# Design review of a minibinder against a Streptomyces helix-turn-helix transcriptional regulator

Target regulator sequence: MKIAGKLAQGMSTAKAAAELGLSEGTVAIQMSHGNRRAGVRHRHALVHACYVTEQLARPEPTAPPPGGVDDTETKILWSLALDGTYAEIAQHCGLSRDAMKKRIRALRARWGAEHDPHLIALGWMFGVLDASHGTGSHQVT

Starting binder sequence: SEKLKKILKKLRAMEQFLKERLKFANKMSKILMKERASGGKSPELTKQIDNITKNIREIRSALITVRRQIREVEKLL

Computed backbone of the complex, before any changes:
Amino acid sequence: MKIAGKLAQGMSTAKAAAELGLSEGTVAIQMSHGNRRAGVRHRHALVHACYVTEQLARPEPTAPPPGGVDDTETKILWSLALDGTYAEIAQHCGLSRDAMKKRIRALRARWGAEHDPHLIALGWMFGVLDASHGTGSHQVT
Amino acid sequence: SEKLKKILKKLRAMEQFLKERLKFANKMSKILMKERASGGKSPELTKQIDNITKNIREIRSALITVRRQIREVEKLL
């Protein structure tokens, strides 16, 4: 999924369209088809699905996340990867919606994420996200 | 048949992803149903329950499709 790869690099949809020689309308249609194939509602969950299915090459994590990551932030990242809405994530984490949005903004700023799809890609690059959803024997978070 | 083995690996990864999504969605549904059972009646709560119920159906449908595809690939190996 070439468009998902551009978003994973932090590109806007407009810049991804320009680099691929596509109209923004064509990009929207292709993203919608990708979402349907992966059974997801959100672009950031599509990026995660593309790493899981190796449509995007999985990065080899070599460095810890900048500034670390706490249990709540890990929970938020996994909920985004699993296609949770912000309302669902806030409830899952026991946070108000405003507090959850603030935590996401802070995490994005700390990691230099341009948007939620880029945040997911960084989660893979720092080894916070993987294909096992933390159910693997490694549990070494 | 290395191509078929690679396809099977990707399908099993998608199946595991869908299983984890279903766990998350079921957990959310359980929380929302408890709120309703405790007397919650807001339009927002009703909308959240409708949304998660639809999402669970979509995930289950995707699982059926992926499992069928796995079986078809296994027959060819």

All structures and changes in binding were computed predictions, not laboratory measurements.

Variant 1 combined F17Y, R21Q, M28P and N55K. Binder Phe17 lay against target Val40, His48, Ala49 and Leu82, while binder Arg21, Met28 and Asn55 met target Asp83, His92 and Arg41, respectively. Per the model, the swaps probably impaired recognition severely. No reliable placement emerged, perhaps because proline disrupted the first helix and glutamine could not keep the arginine's salt bridge.

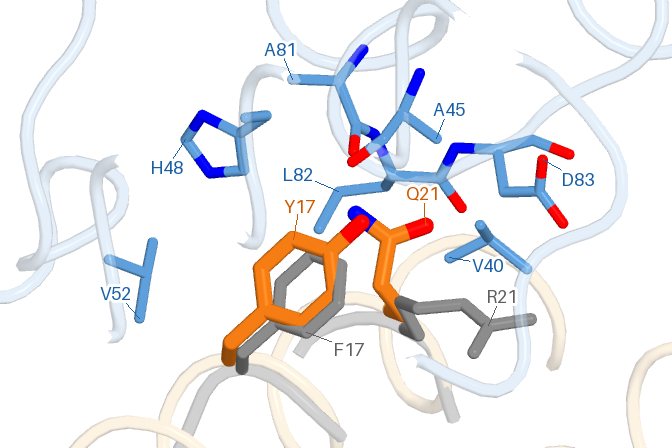
F17Y and R21Q overlaid on the earlier pose near target Val40, Leu82 and Asp83, with old side chains gray, new ones orange and target residues blue. Here and below, any dashes link polar atoms that lie close in one sampled model; the description keeps to bonds found in a majority of the models.

Variant 2 paired K10Q with F17Y. Binder Lys10 grazed target Thr53 and Glu54, and binder Phe17 occupied the largely nonpolar patch around target Leu82. With these swaps, the predicted hold tightened, and this design became the parent. Binder Tyr17 kept most of the packing, reached target His133 and hydrogen-bonded to the backbone of target Ala81. Since binder Gln10 made little contact, the added hydroxyl was the likelier cause.

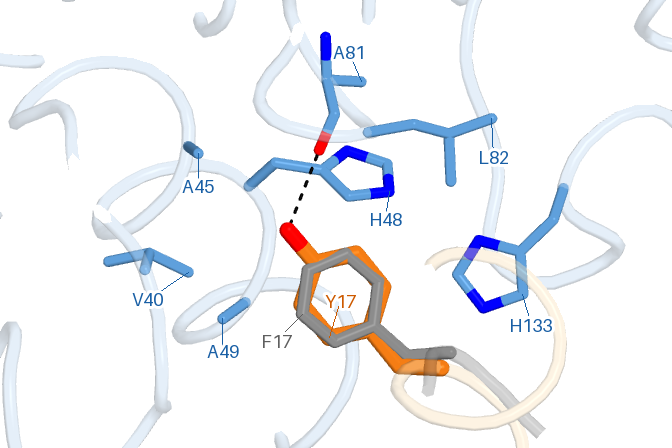
F17Y among target His48, Ala81, Leu82 and His133.

Variant 3 carried Q16M, Y17D, M28Y and Q48L, replacing side chains near target His133, Leu82, His92 and Ala87, respectively. Under these swaps, interaction was predicted to be strongly disfavoured. The binder shifted, leaving its Asp17 without lasting contact and its Tyr28 on target Ala49, Val52 and Thr53. A short, charged side chain probably could not replace the ring.

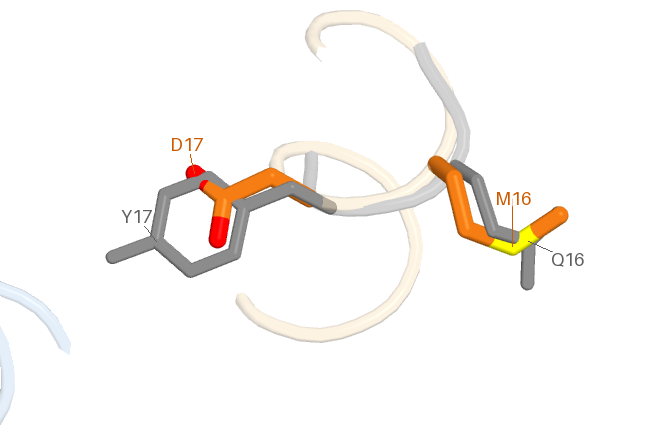
Y17D and Q16M, with the old binder overlaid on the new pose.

Variant 4 introduced Y17E, E20K, M28L and N55E where the parent touched target Leu82, His133, His92 and Arg41, respectively. In the predictions, this set fell far below the parent. Its placement was uncertain, but burying glutamate in the tyrosine's place would plausibly be costly.

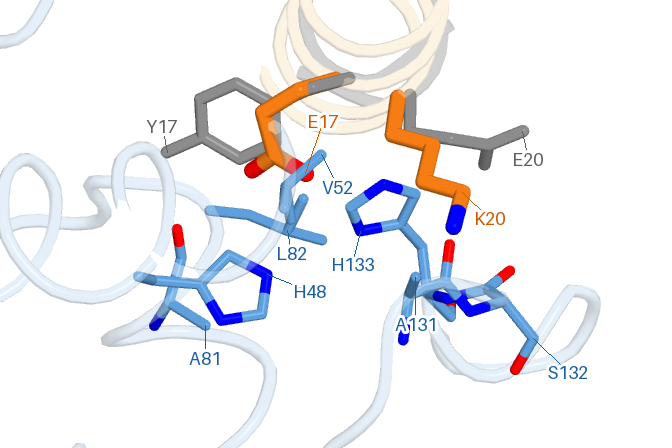
Y17E and E20K overlaid on the earlier pose near target His48, Leu82 and His133.

Variant 5 comprised K9V, Q10N, Y17K and N55Y. Binder Lys9 formed a salt bridge with target Glu54, and the others lay by target Thr53, Leu82 and Arg41. Bearing these swaps, the binder was expected to bind far less strongly. No dependable complex was found, possibly because both the ring and the salt bridge were removed.

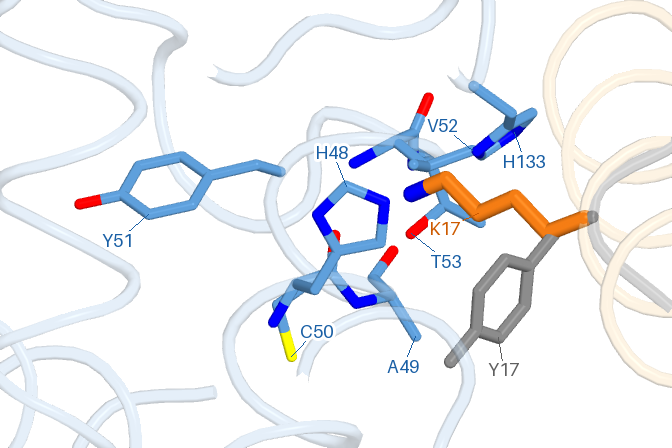
Y17K overlaid on the earlier pose near target His48, Ala49 and Val52.

Variant 6 made the swaps K9Y, Y17S, F24N and I31S. Beyond the sites at positions 9 and 17, binder Phe24 rested on target Ser79, Leu82, Gly84 and His92, and binder Ile31 on target Gln91. The model suggested greatly impaired recognition. It settled on no clear pose, probably because small polar groups could not replace two interface rings.

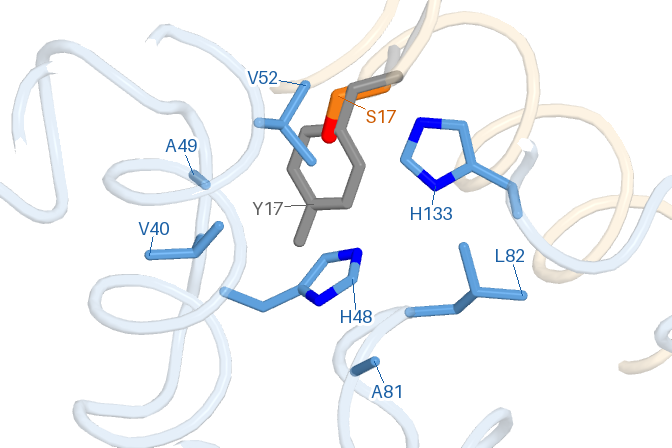
Y17S overlaid on the earlier pose near target Val40, His48 and Leu82.

Variant 7 combined Q10H, A13L, R21L and E35L. Binder Ala13 sat against target Val52, and binder Arg21 bonded to target Asp83 and the backbone of target Ala38 and Gly39; the others were peripheral. The modelled hold loosened sharply. The binder moved, bringing its Leu21 to target Thr135 and its Leu35 to target Ala38. Crowding at position 13 or loss of the arginine's bonds may have displaced it.

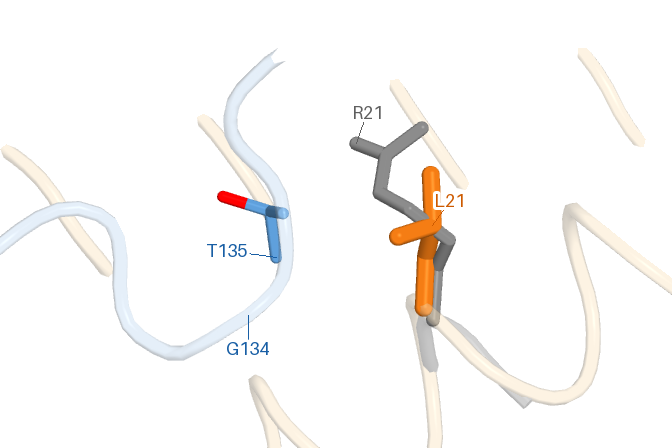
R21L near target Gly134 and Thr135, with the old binder overlaid on the new pose.

Variant 8 carried E20A, I31K, L32F and V66T. Binder Glu20 touched target His133, binder Ile31 and Leu32 lay by target Gln91, and binder Val66 had no regular partner. Interaction was predicted to be favoured, making this the parent. Binder Ala20 and Lys31 kept the same neighbours, while binder Phe32 spread across target Glu88 and Gln91. That broader packing may have helped, although no swap was isolated.

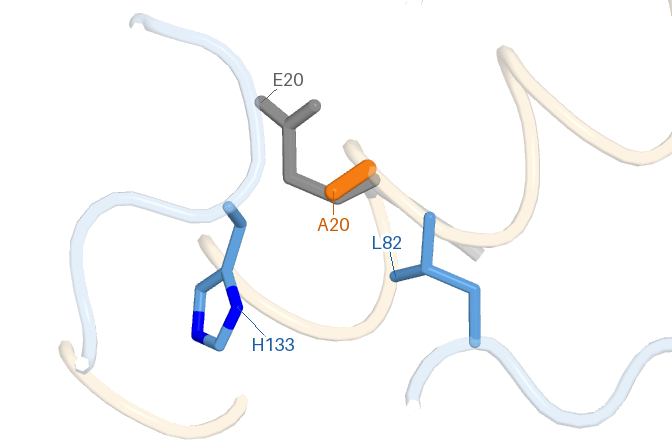
E20A beside target Leu82 and His133.

Variant 9 introduced L18A, R21E, F24I and N51H. Binder Arg21 paired with target Asp83, binder Phe24 covered target Leu82, and the others brushed target Ala38 and Arg41. The set underperformed the parent by a wide computed margin. No trustworthy pose resulted; repulsion between binder Glu21 and target Asp83 was one plausible cause.

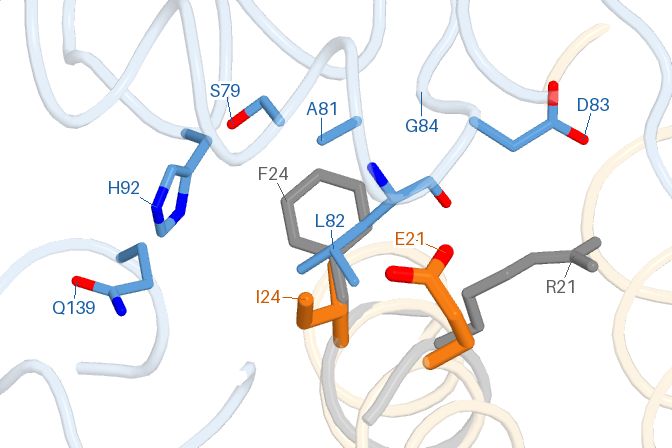
R21E and F24I overlaid on the earlier pose near target Leu82, Asp83 and His92.

Variant 10 paired K27R with E44D. Binder Lys27 leaned on target His92, and binder Glu44 formed a salt bridge with target Arg97. The binder was predicted to bind about as strongly as before, so the parent stayed. Binder Arg27 reached target Thr141, and binder Asp44 kept the bridge. Conserving both charges probably made the swaps tolerable.

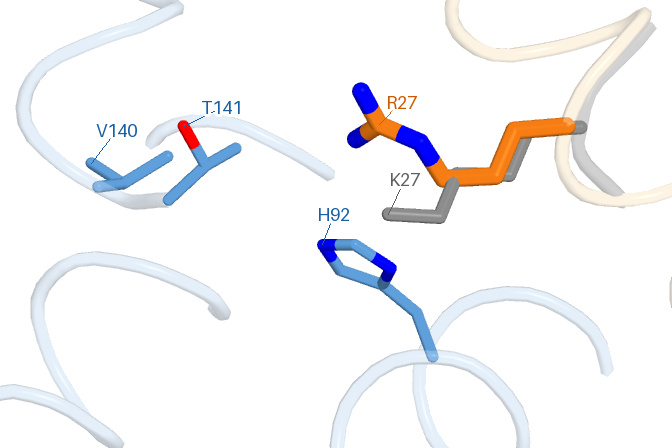
K27R near target His92, Val140 and Thr141.

Variant 11 comprised K9H, F24L, N51Y and I52V. Binder Lys9 paired with target Glu54, binder Phe24 met target Ser79, Leu82 and His92, and the others skimmed target Arg41 and Glu88. Per the model, recognition was probably impaired. Binder His9 offered a hydrogen bond in place of the salt bridge, binder Leu24 kept the ring's neighbours, and binder Tyr51 reached target Thr85. The lost charge or the smaller packing surface could have been responsible.

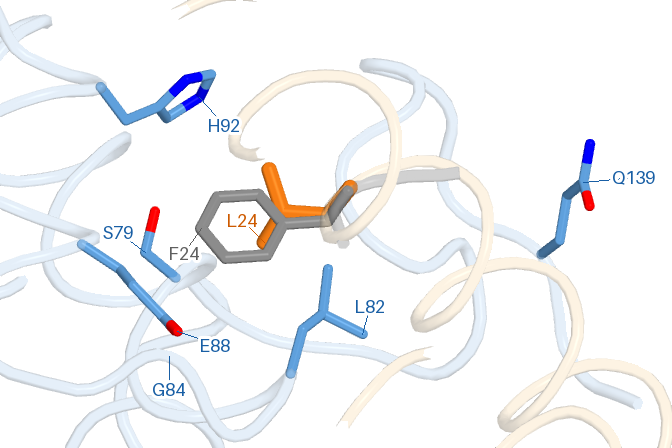
F24L among target Ser79, Leu82 and His92.

Variant 12 made the swaps L18Q, R21K, M28L and N51D. Binder Leu18 and Asn51 grazed target Ala38 and Arg41, binder Arg21 bridged to target Asp83, and binder Met28 lay on target Glu88 and His92. The predicted hold tightened, and this became the parent. Binder Gln18, Lys21, Tyr17 and Lys31 gained hydrogen bonds to the backbone of target Arg37, Ala38, Ala45 and Gln91, respectively, while binder Leu28 preserved the packing. Together, these bonds may have outweighed the lost salt bridge.

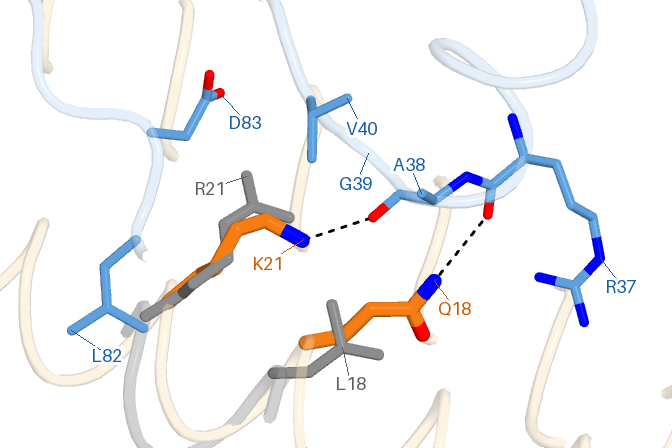
R21K and L18Q near target Arg37, Ala38 and Asp83.

Variant 13 combined Q16R, K21M, E35K and T65D. Only binder Lys21 had substantial contacts, lying across target Val40 and Leu82 and bonding to target Ala38. Modelled interaction was essentially unaffected, and the parent stayed. Binder Met21 kept the packing without the hydrogen bond, suggesting that a long, flexible chain mattered more here than charge.

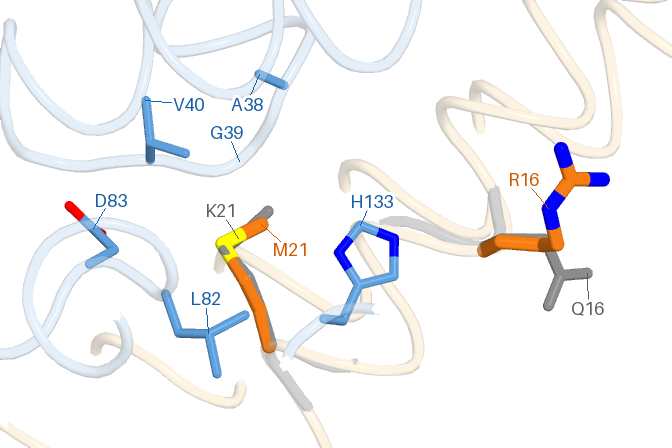
K21M and Q16R near target Val40, Leu82 and His133.

Variant 14 carried K27D, L28F, F32W and D51F. Binder Lys27 now bonded to target Thr141, binder Leu28 and Phe32 shared target Glu88, and binder Asp51 was marginal. The set underperformed the parent in the predictions. The larger rings added contacts, but binder Asp27 disengaged and binder Lys31 lost its bond to target Gln91. Those losses, or excess bulk, may have offset the extra packing.

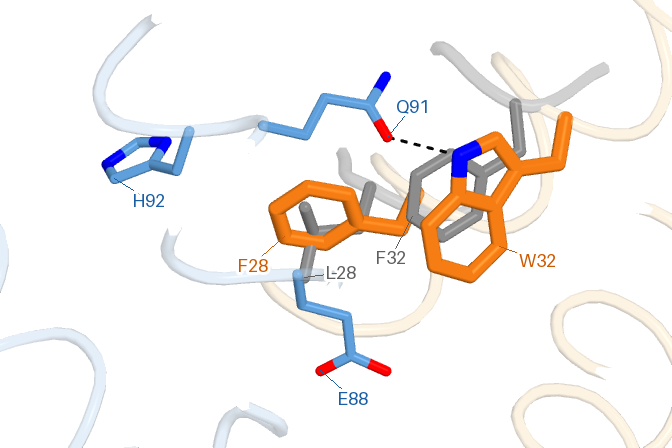
L28F and F32W beside target Glu88, Gln91 and His92.

Variant 15 introduced A20Q, K21A, L28H and E35Y at positions facing target His133, Val40, His92 and Gln91, respectively. Bearing them, the binder was expected to bind less strongly. Binder His28 hydrogen-bonded to target Gln91 and His92, but binder Ala21 scarcely reached target Leu82, and binder Tyr17 lost its bond to target Ala45. Shortening position 21 probably removed useful packing.

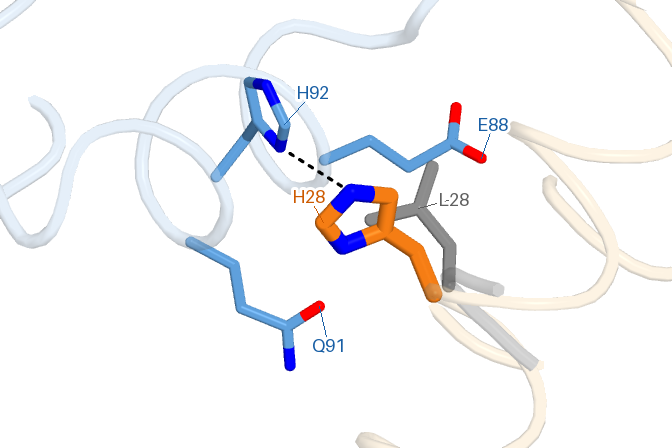
L28H beside target Glu88, Gln91 and His92.

Variant 16 comprised L11V, L28I, D51G and I59K. Binder Leu28 rested on target Glu88 and His92, while the others made only glancing contact. Per the model, recognition was probably left intact, and the parent was retained. Binder Ile28 packed similarly, and binder Lys59 bonded to target Gly39 and Asp83. Repulsion from nearby target Arg41 and hydrogen bonds lost elsewhere may have cancelled any benefit.

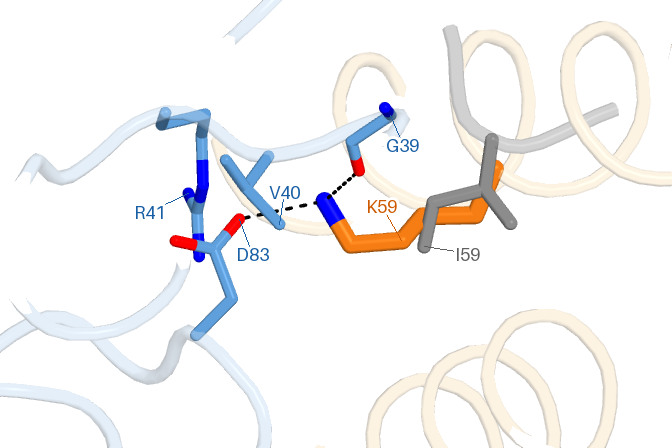
I59K near target Gly39, Arg41 and Asp83.

Variant 17 made the swaps K9N, Y17F, K21R and I52T. Binder Lys9 paired with target Glu54, binder Tyr17 bonded to target Ala45 and Ala81, and the others lay by target Ala38 and Glu88. The computed hold loosened. Binder Arg21 regained target Asp83 and binder Thr52 bonded to target Glu88, but binder Asn9 disengaged and binder Phe17 packed without hydrogen bonds. This again suggested a useful tyrosine hydroxyl, though the lost salt bridge could also have mattered.

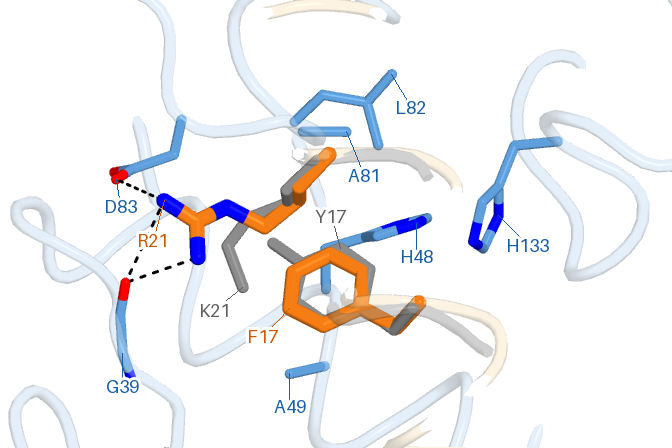
Y17F and K21R near target His48, Ala81 and Asp83.

Variant 18 paired M14T with Q16R. Binder Met14 lay against target Ala38 and Thr53, and binder Gln16 brushed target His133. Interaction was predicted to be disfavoured. Binder Thr14 hardly reached target Thr53, while binder Arg16 stayed peripheral. Because Q16R had been tolerated in variant 13, lost methionine packing was the likelier cause.

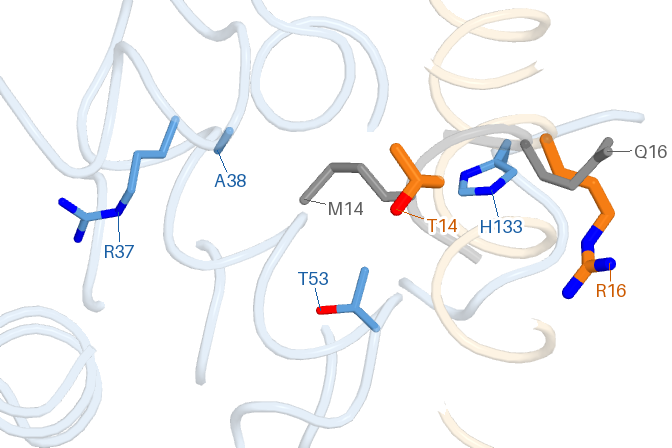
M14T and Q16R near target Ala38, Thr53 and His133.

Variant 12 was the best design overall, with a confidently modelled interface and a predicted standing far above the start. It carried K10Q, F17Y, L18Q, E20A, R21K, M28L, I31K, L32F, N51D and V66T.

Final sequence: SEKLKKILKQLRAMEQYQKAKLKFANKLSKKFMKERASGGKSPELTKQIDDITKNIREIRSALITTRRQIREVEKLL

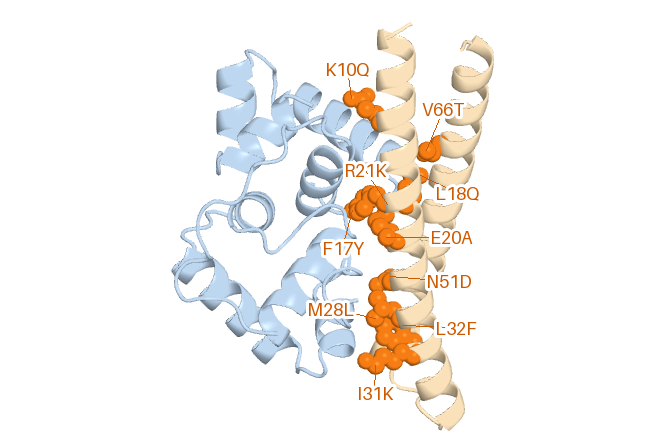
The final complex, with the target pale blue, the binder pale orange and side chains that differ from the start as orange spheres.

The predictions favoured an interface carried by the binder's first helix, although grouped swaps left each preference an inference. At its centre, binder Tyr17 supplied a ring for nonpolar packing and a hydroxyl for the target's backbone. Around it, the favoured binders had lysine at 9 for target Glu54, small alanine at 13, methionine at 14, a long flexible chain at 21 and phenylalanine at 24. Further along, an aliphatic residue at 28 and phenylalanine at 32 suited target Glu88, Gln91 and His92, while binder Gln18, Lys27 and Lys31 added hydrogen bonds to the target's backbone. The predictions argued against charged or small residues at 17, shortening 14, an acid or alanine at 21, and proline or aromatic rings at 28.